A glutamate, set between a serine and a tryptophan in a loop, stood out at this site on translation initiation factor 1A from a Thermoprotei archaeon. Several side chains of the starting design, a 78-residue helical minibinder, converged on it. Every structure and outcome here came from computational prediction, and none from the bench.

Target sequence: MVKQVPEEEKQELRLPSEWEVVGVVTKLLGYDRLEVKCADGHTRIARIPGRFKKKVWFREGDIVLVAPWDFQAKSKADVVWRYSRDEVRELDKMGMLKFLETR

Starting binder: QEKREAEPDLARFANYAIYLQNAAENTGSSEFADILREFQSLLKALKKADPAERRKVIRELRRVIKRWRALLRRLVQQ

Predicted starting complex, target first:
């Protein structure tokens, strides 16, 4: 018998593509914008897209995935994902959160 | 100073190397160190690439990222 598990319950951690960057929310700016300190050393104003509104509450200290804009990529981004506590733990195991140590 | 994002692919891939470096340091693994070295070599090639070679080098960089992600996923399954 072949044991093939269907993929109807995929729980894969979202990892950044080459267009995405991990960051920490440092300020809530109002008007669906966050200040995010990113792993590449840039601090960006990130826009919260409509799909997150009324479903996700962002707080200072949240770990997020952002996509810098094509224009003004060092200062502007869109929020792509907010990591859960369990996901943050996995990112930490991977060394993805070393930028939080700030040095 | 340049305000334009004239070469976003190089800068984006160079920033991505931060993750590869952190993973290699975090794990101490020769597999992660090897993939970092391969990625860094491709970054040098991208910086030197003429327009005809640029697409090929970017394709290889993406292939390395895909392998790196697969390696990371195995790490968290332990």
């Amino acid at each position: 018998m072949v044991k093939q598990v269907p993929e109807e319950e995929k729980q894969e951690l979202r990892l950044p593509s080459e267009w995405e960057v991990v960051g920490v929310v440092t300020k809530l700016l109002g008007y669906d914008r966050l200040e995010v300190k990113c792993a590449d050393g840039h601090t960006r104003i990130a826009r919260i897209p409509g799909r997150f509104k009324k479903k996700v509450w962002f707080r200072e200290g949240d770990i997020v995935l952002v996509a810098p804009w094509d224009f003004q990529a060092k200062s502007k981004a869109d929020v792509v994902w907010r990591y859960s506590r369990d996901e943050v733990r996995e990112l930490d195991k991977m060394g993805m959160l070393k930028f939080l140590e700030t040095r | 100073q340049e305000k334009r994002e004239a070469e976003p692919d190089l800068a984006r891939f160079a920033n991505y190397a931060i993750y590869l470096q952190n993973a290699a340091e975090n794990t101490g693994s020769s597999e992660f160190a090897d993939i970092l070295r391969e990625f860094q070599s491709l970054l040098k090639a991208l910086k030197k690439a003429d327009p005809a070679e640029r697409r090929k080098v970017i394709r290889e960089l993406r292939r390395v990222i895909k392998r790196w992600r697969a390696l990371l996923r195995r790490l968290v399954q332990q």

That glutamate was the target's E18. The binder's first and third helices lay across its loop and reached the patch around target M94 and M96. Each trial altered the template, meaning the best design so far.

## Trial 1: D9F, R62Y and R69I

With D9F, R62Y and R69I, predicted binding came out far weaker than for the starting template. Binder D9 had made no steady contact, but R62 had formed a salt bridge with target E18, and R69 had hydrogen-bonded to the backbone of target P16. The variant had no reliable pose, and no single substitution could be blamed.

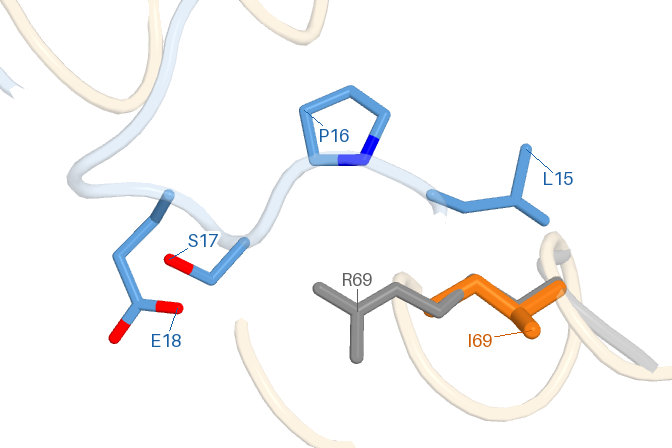
R69I, laid onto the earlier design's pose near target L15, P16, S17 and E18, with the old side chain gray, the new one orange and target residues blue. These views use one predicted model apiece and draw its polar contacts as dashes; the discussion ignores those that don't recur across predictions.

## Trial 2: V76L

The V76L mutant was expected to bind more avidly than the template. Like valine, leucine on helix 3 packed against target E90 and M94, and its longer reach may have improved the fit. Binder E25 and N26 also gained polar contacts with target K98. This became the template.

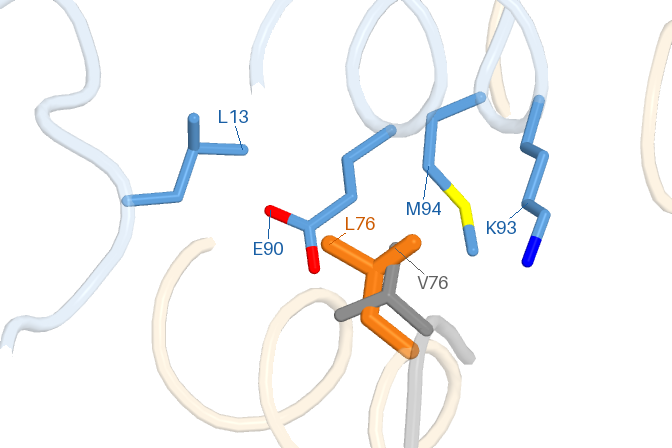
V76L beside target L13, E90, K93 and M94.

## Trial 3: F13H

F13H brought a large decrease in predicted binding. The phenylalanine on helix 1 had rested against target E18, and with histidine no dependable complex emerged. A smaller, more polar ring was probably a poor cover for the glutamate's carbon stem.

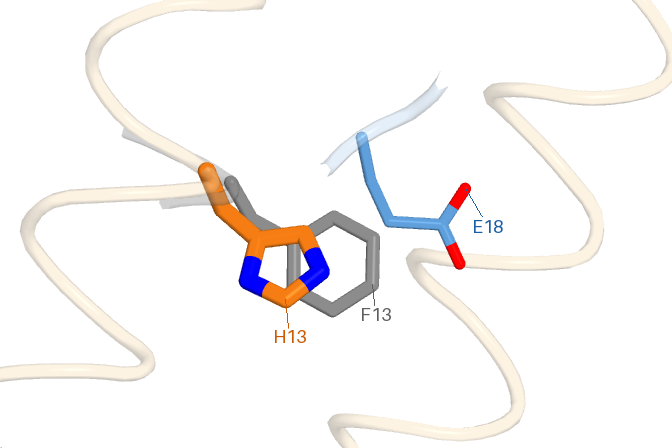
F13H beside target E18.

## Trial 4: Y16L

In a word, the prediction for Y16L was worse. The tyrosine on helix 1 had lain along target P16, S17 and E18 and hydrogen-bonded to the P16 backbone. Leucine, shorter and without a hydroxyl, kept the packing on S17 and E18 but lost both links to P16, which likely explained the decline.

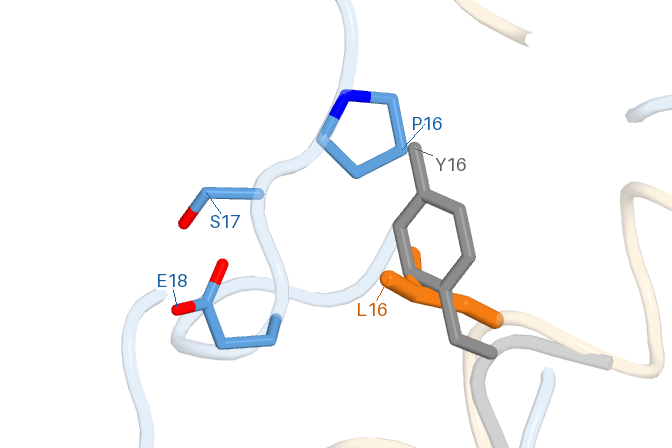
Y16L beside target P16, S17 and E18.

## Trial 5: R69F

With R69F, the binder appeared in the model to bind far less tightly. The arginine on helix 3 had packed on target L15 and hydrogen-bonded to the backbone of L15 and P16. Phenylalanine has no donor to offer exposed carbonyls, a plausible reason why the variant could not be placed with confidence.

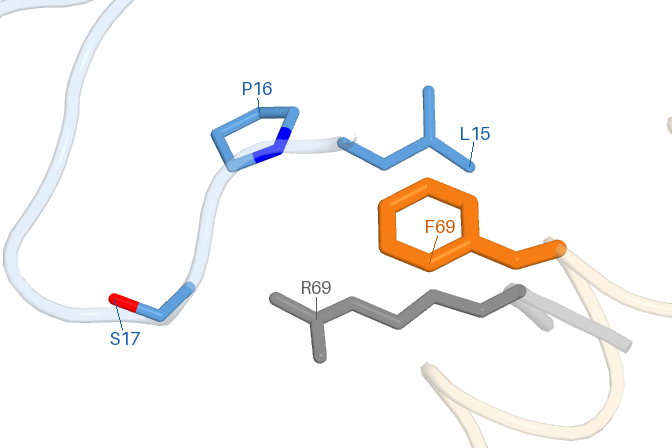
R69F beside target L15, P16 and S17.

## Trial 6: Y16N

With Y16N, computed binding came out much weaker than for the template. Asparagine only grazed target S17 and E18, and binder N15, Y19 and W68 each lost a packing contact. Although an amide can hydrogen-bond, this one seemed too short to stand in for tyrosine.

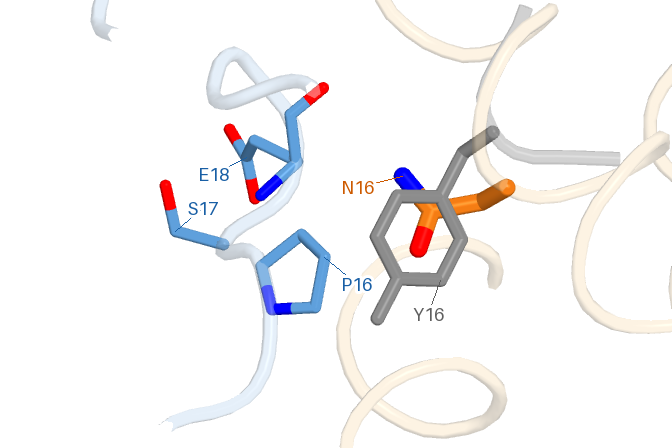
Y16N beside target P16, S17 and E18.

## Trial 7: R73W

The R73W mutant was predicted to bind far less avidly. From helix 3, arginine had made a salt bridge with target E12, hydrogen-bonded to the L13 backbone and packed on L15. Tryptophan left the pose uncertain, perhaps because a rigid, uncharged ring could not follow the loop in the same way.

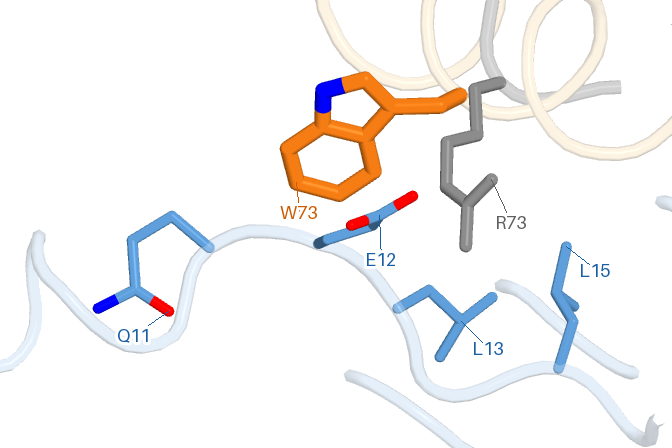
R73W beside target Q11, E12, L13 and L15.

## Trial 8: Y16Q, E25W and L76W

Together, Y16Q, E25W and L76W caused a steep decrease in modelled binding. They removed the tyrosine at target P16, the partner for a salt bridge with target K98, and the leucine against target E90 and M94. No credible pose remained, and their separate effects were unknown.

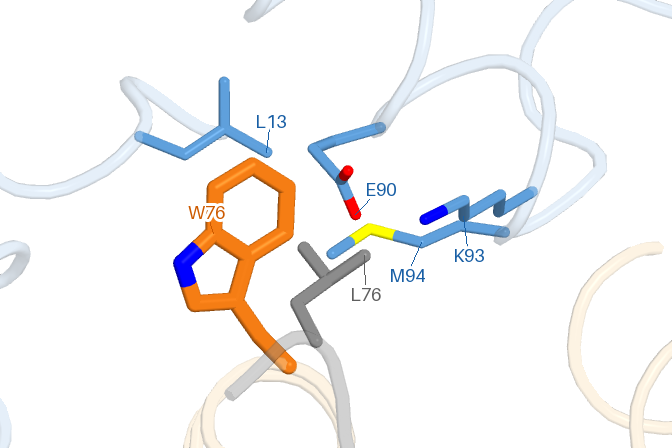
L76W beside target L13, E90, K93 and M94.

## Trial 9: F13V

The computed verdict on F13V was much worse. Valine took away the ring that had packed on target E18 and gave no trustworthy pose. Taken with histidine, this suggested that the position needed both size and a nonpolar surface.

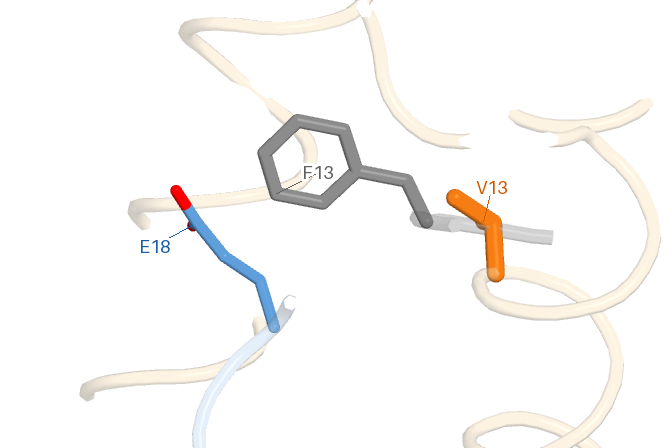
F13V beside target E18.

## Trial 10: Y16M

With Y16M, the modelled binder appeared to hold the target far less tightly. Methionine packed only on target E18, giving up P16 and S17. Its flexible chain apparently could not replace a flat ring tipped with a hydroxyl.

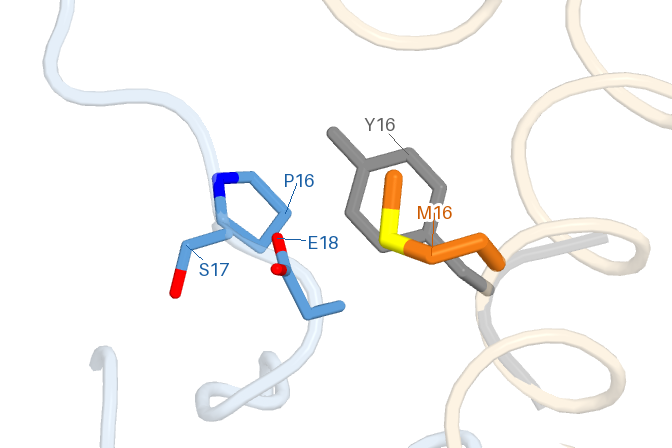
Y16M beside target P16, S17 and E18.

## Trial 11: N15R

With N15R, predicted binding came out stronger than for the template. Asparagine on helix 1 had simply packed on target D40. Arginine added a salt bridge to D40, packing on V21 and a hydrogen bond to the E18 backbone, while binder R12 gained a salt bridge with E18. These gains seemingly outweighed the like charge of nearby target R44 and the hydrogen bonds lost by binder N22 and N26. N15R joined V76L in the template.

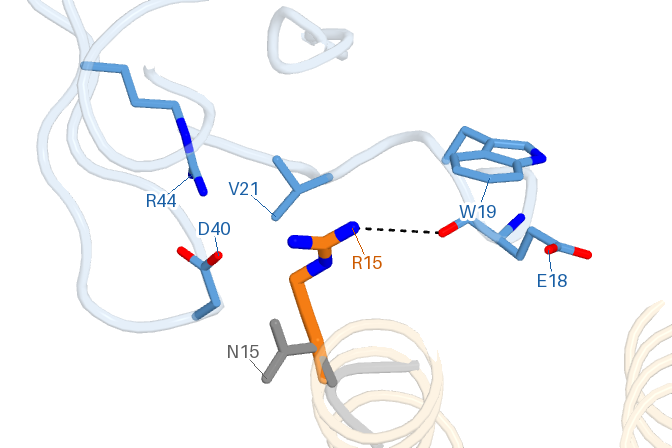
N15R beside target E18, W19, V21, D40 and R44.

## Trial 12: A23T

The A23T mutant was expected to bind about as well as the template. Threonine on helix 1 packed on target M94, which alanine had only brushed, but binder N22 lost its contact with target G95. The changes may have cancelled, and the template stayed as it was.

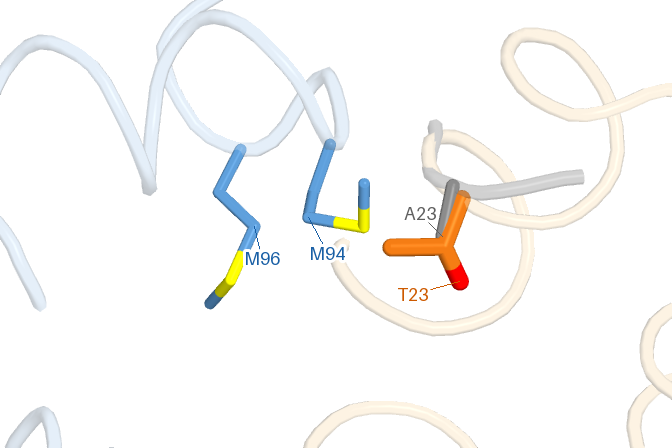
A23T beside target M94 and M96.

## Trial 13: L72K

L72K produced a sharp decrease in predicted binding. The leucine on helix 3 had bridged target L15 and M94, and lysine yielded no convincing complex. Placing a charge between two nonpolar side chains was presumably costly.

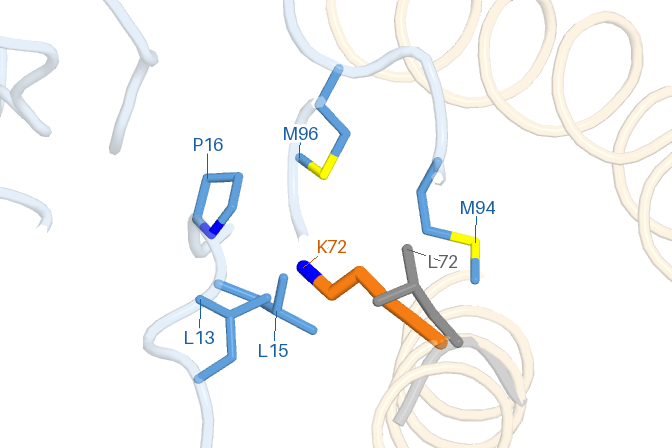
L72K, laid onto the earlier design's pose near target L13, L15, P16, M94 and M96.

## Trial 14: I65K

Put briefly, I65K was predicted to be far worse. Isoleucine on helix 3 had scarcely reached target E18, whereas lysine formed a salt bridge with it. However, binder R12 lost its own bridge to E18, and binder E7 came close to the like charge of target D40. The lysine may have merely displaced an existing partner, though the contacts did not fully explain so large a drop.

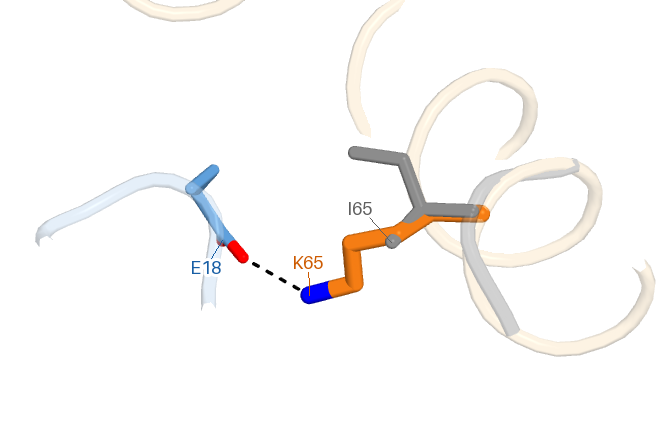
I65K beside target E18.

## Trial 15: R62V

With R62V, the binder appeared less tightly bound in the prediction. Valine on helix 3 could not keep arginine's salt bridge and hardly met target E18. Binder R12 and R15 also lost their polar links to E18, suggesting that R62 helped organize this cluster.

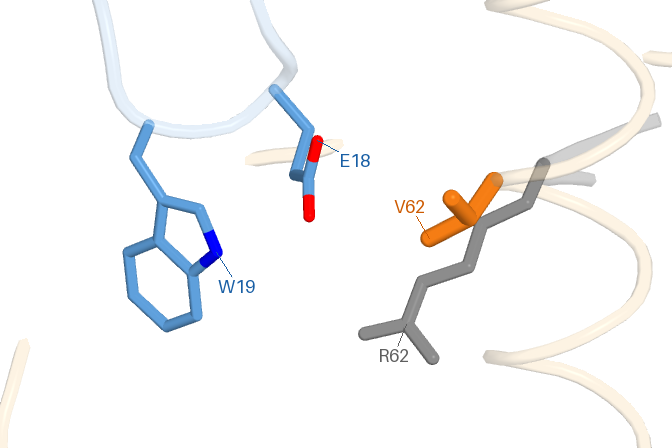
R62V beside target E18 and W19.

## Trial 16: N22E

With N22E, computed binding came out far weaker than for the template. Glutamate on helix 1 packed on target G95 and K98 just as asparagine had, and formed no salt bridge with the lysine. The contacts left this result unexplained.

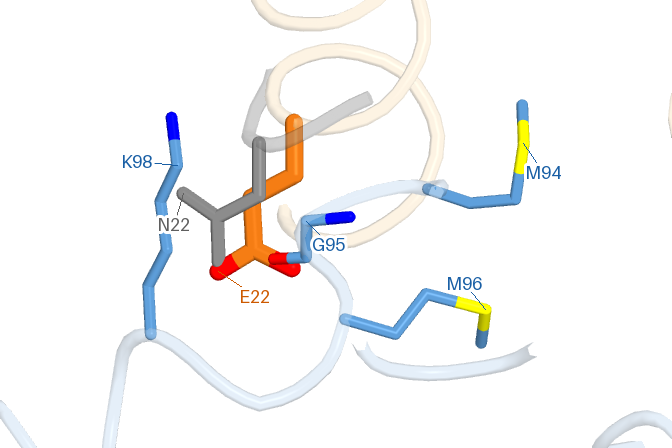
N22E beside target M94, G95, M96 and K98.

## Trial 17: Y19F, A23T and R69K

The mutant carrying Y19F, A23T and R69K was predicted to bind more avidly than the template. On helix 1, F19 gave up tyrosine's hydrogen bond to the target V22 backbone, but kept packing on P16, V22 and M96 and added V21. T23 packed on target M94. K69 still packed on target L15 and hydrogen-bonded to the P16 backbone. Binder R15 lost its salt bridge with target D40.

A23T alone had been neutral, which pointed to the other substitutions or to the combination, without singling one out. All three entered the template.

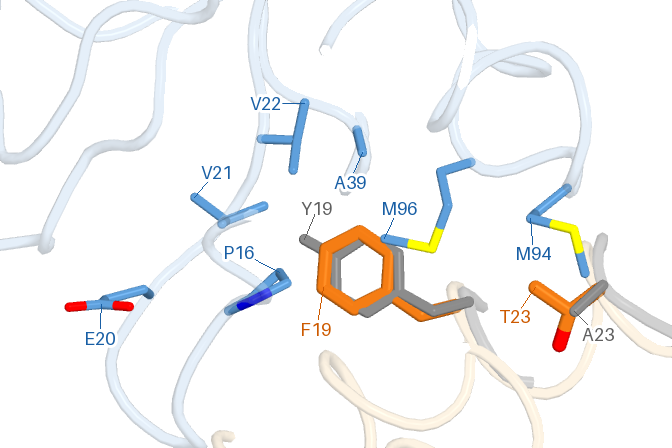
Y19F and A23T beside target P16, V21, V22, M94 and M96.

## Trial 18: F19E

F19E led to a decrease in expected binding. Phenylalanine had nestled among target P16, V21, V22 and M96, whereas glutamate made only glancing contact with V22, A39 and M96. A carboxylate probably suited this nonpolar hollow poorly.

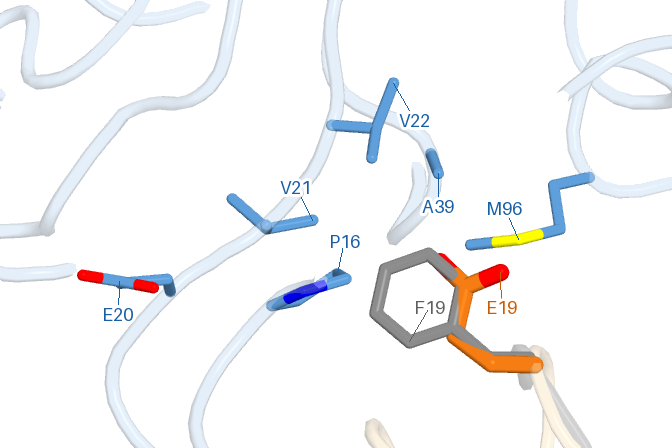
F19E beside target P16, V21, V22, A39 and M96.

## The best design

The best design came from trial 17 and carried N15R, Y19F, A23T, R69K and V76L. It was predicted to bind far better than the starting design, with a confidently modelled interface.

Final binder: QEKREAEPDLARFARYAIFLQNTAENTGSSEFADILREFQSLLKALKKADPAERRKVIRELRRVIKRWKALLRRLLQQ

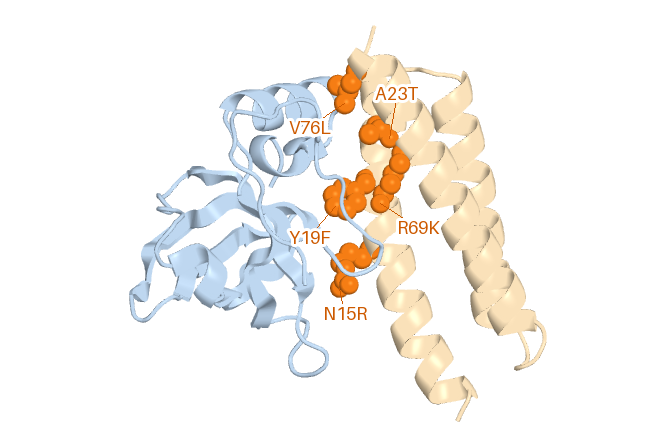
The whole final complex, with the target pale blue, the binder pale orange and side chains that differ from the start as orange spheres.

## What the target wanted

Along the target's loop, the predictions favored aromatic packing alongside long, basic side chains. Binder position 13 did best with phenylalanine against target E18, and position 16 with tyrosine hydrogen-bonded to the P16 backbone. Arginine at 62 paired with E18, and arginine at 15 reached V21 and D40. Arginine or lysine at 69, and arginine at 73, supplied hydrogen bonds to the loop's backbone.

Around target V22, M94 and M96, the predictions favored nonpolar surface, with an aromatic ring at binder position 19 and leucines at 72 and 76. They disfavored charges at 19 and 72, bulky rings at 69 and 73, and smaller side chains at 13 and 16. Lysine at 65 and glutamate at 22 were also best avoided, even though each sat near an opposite charge on the target.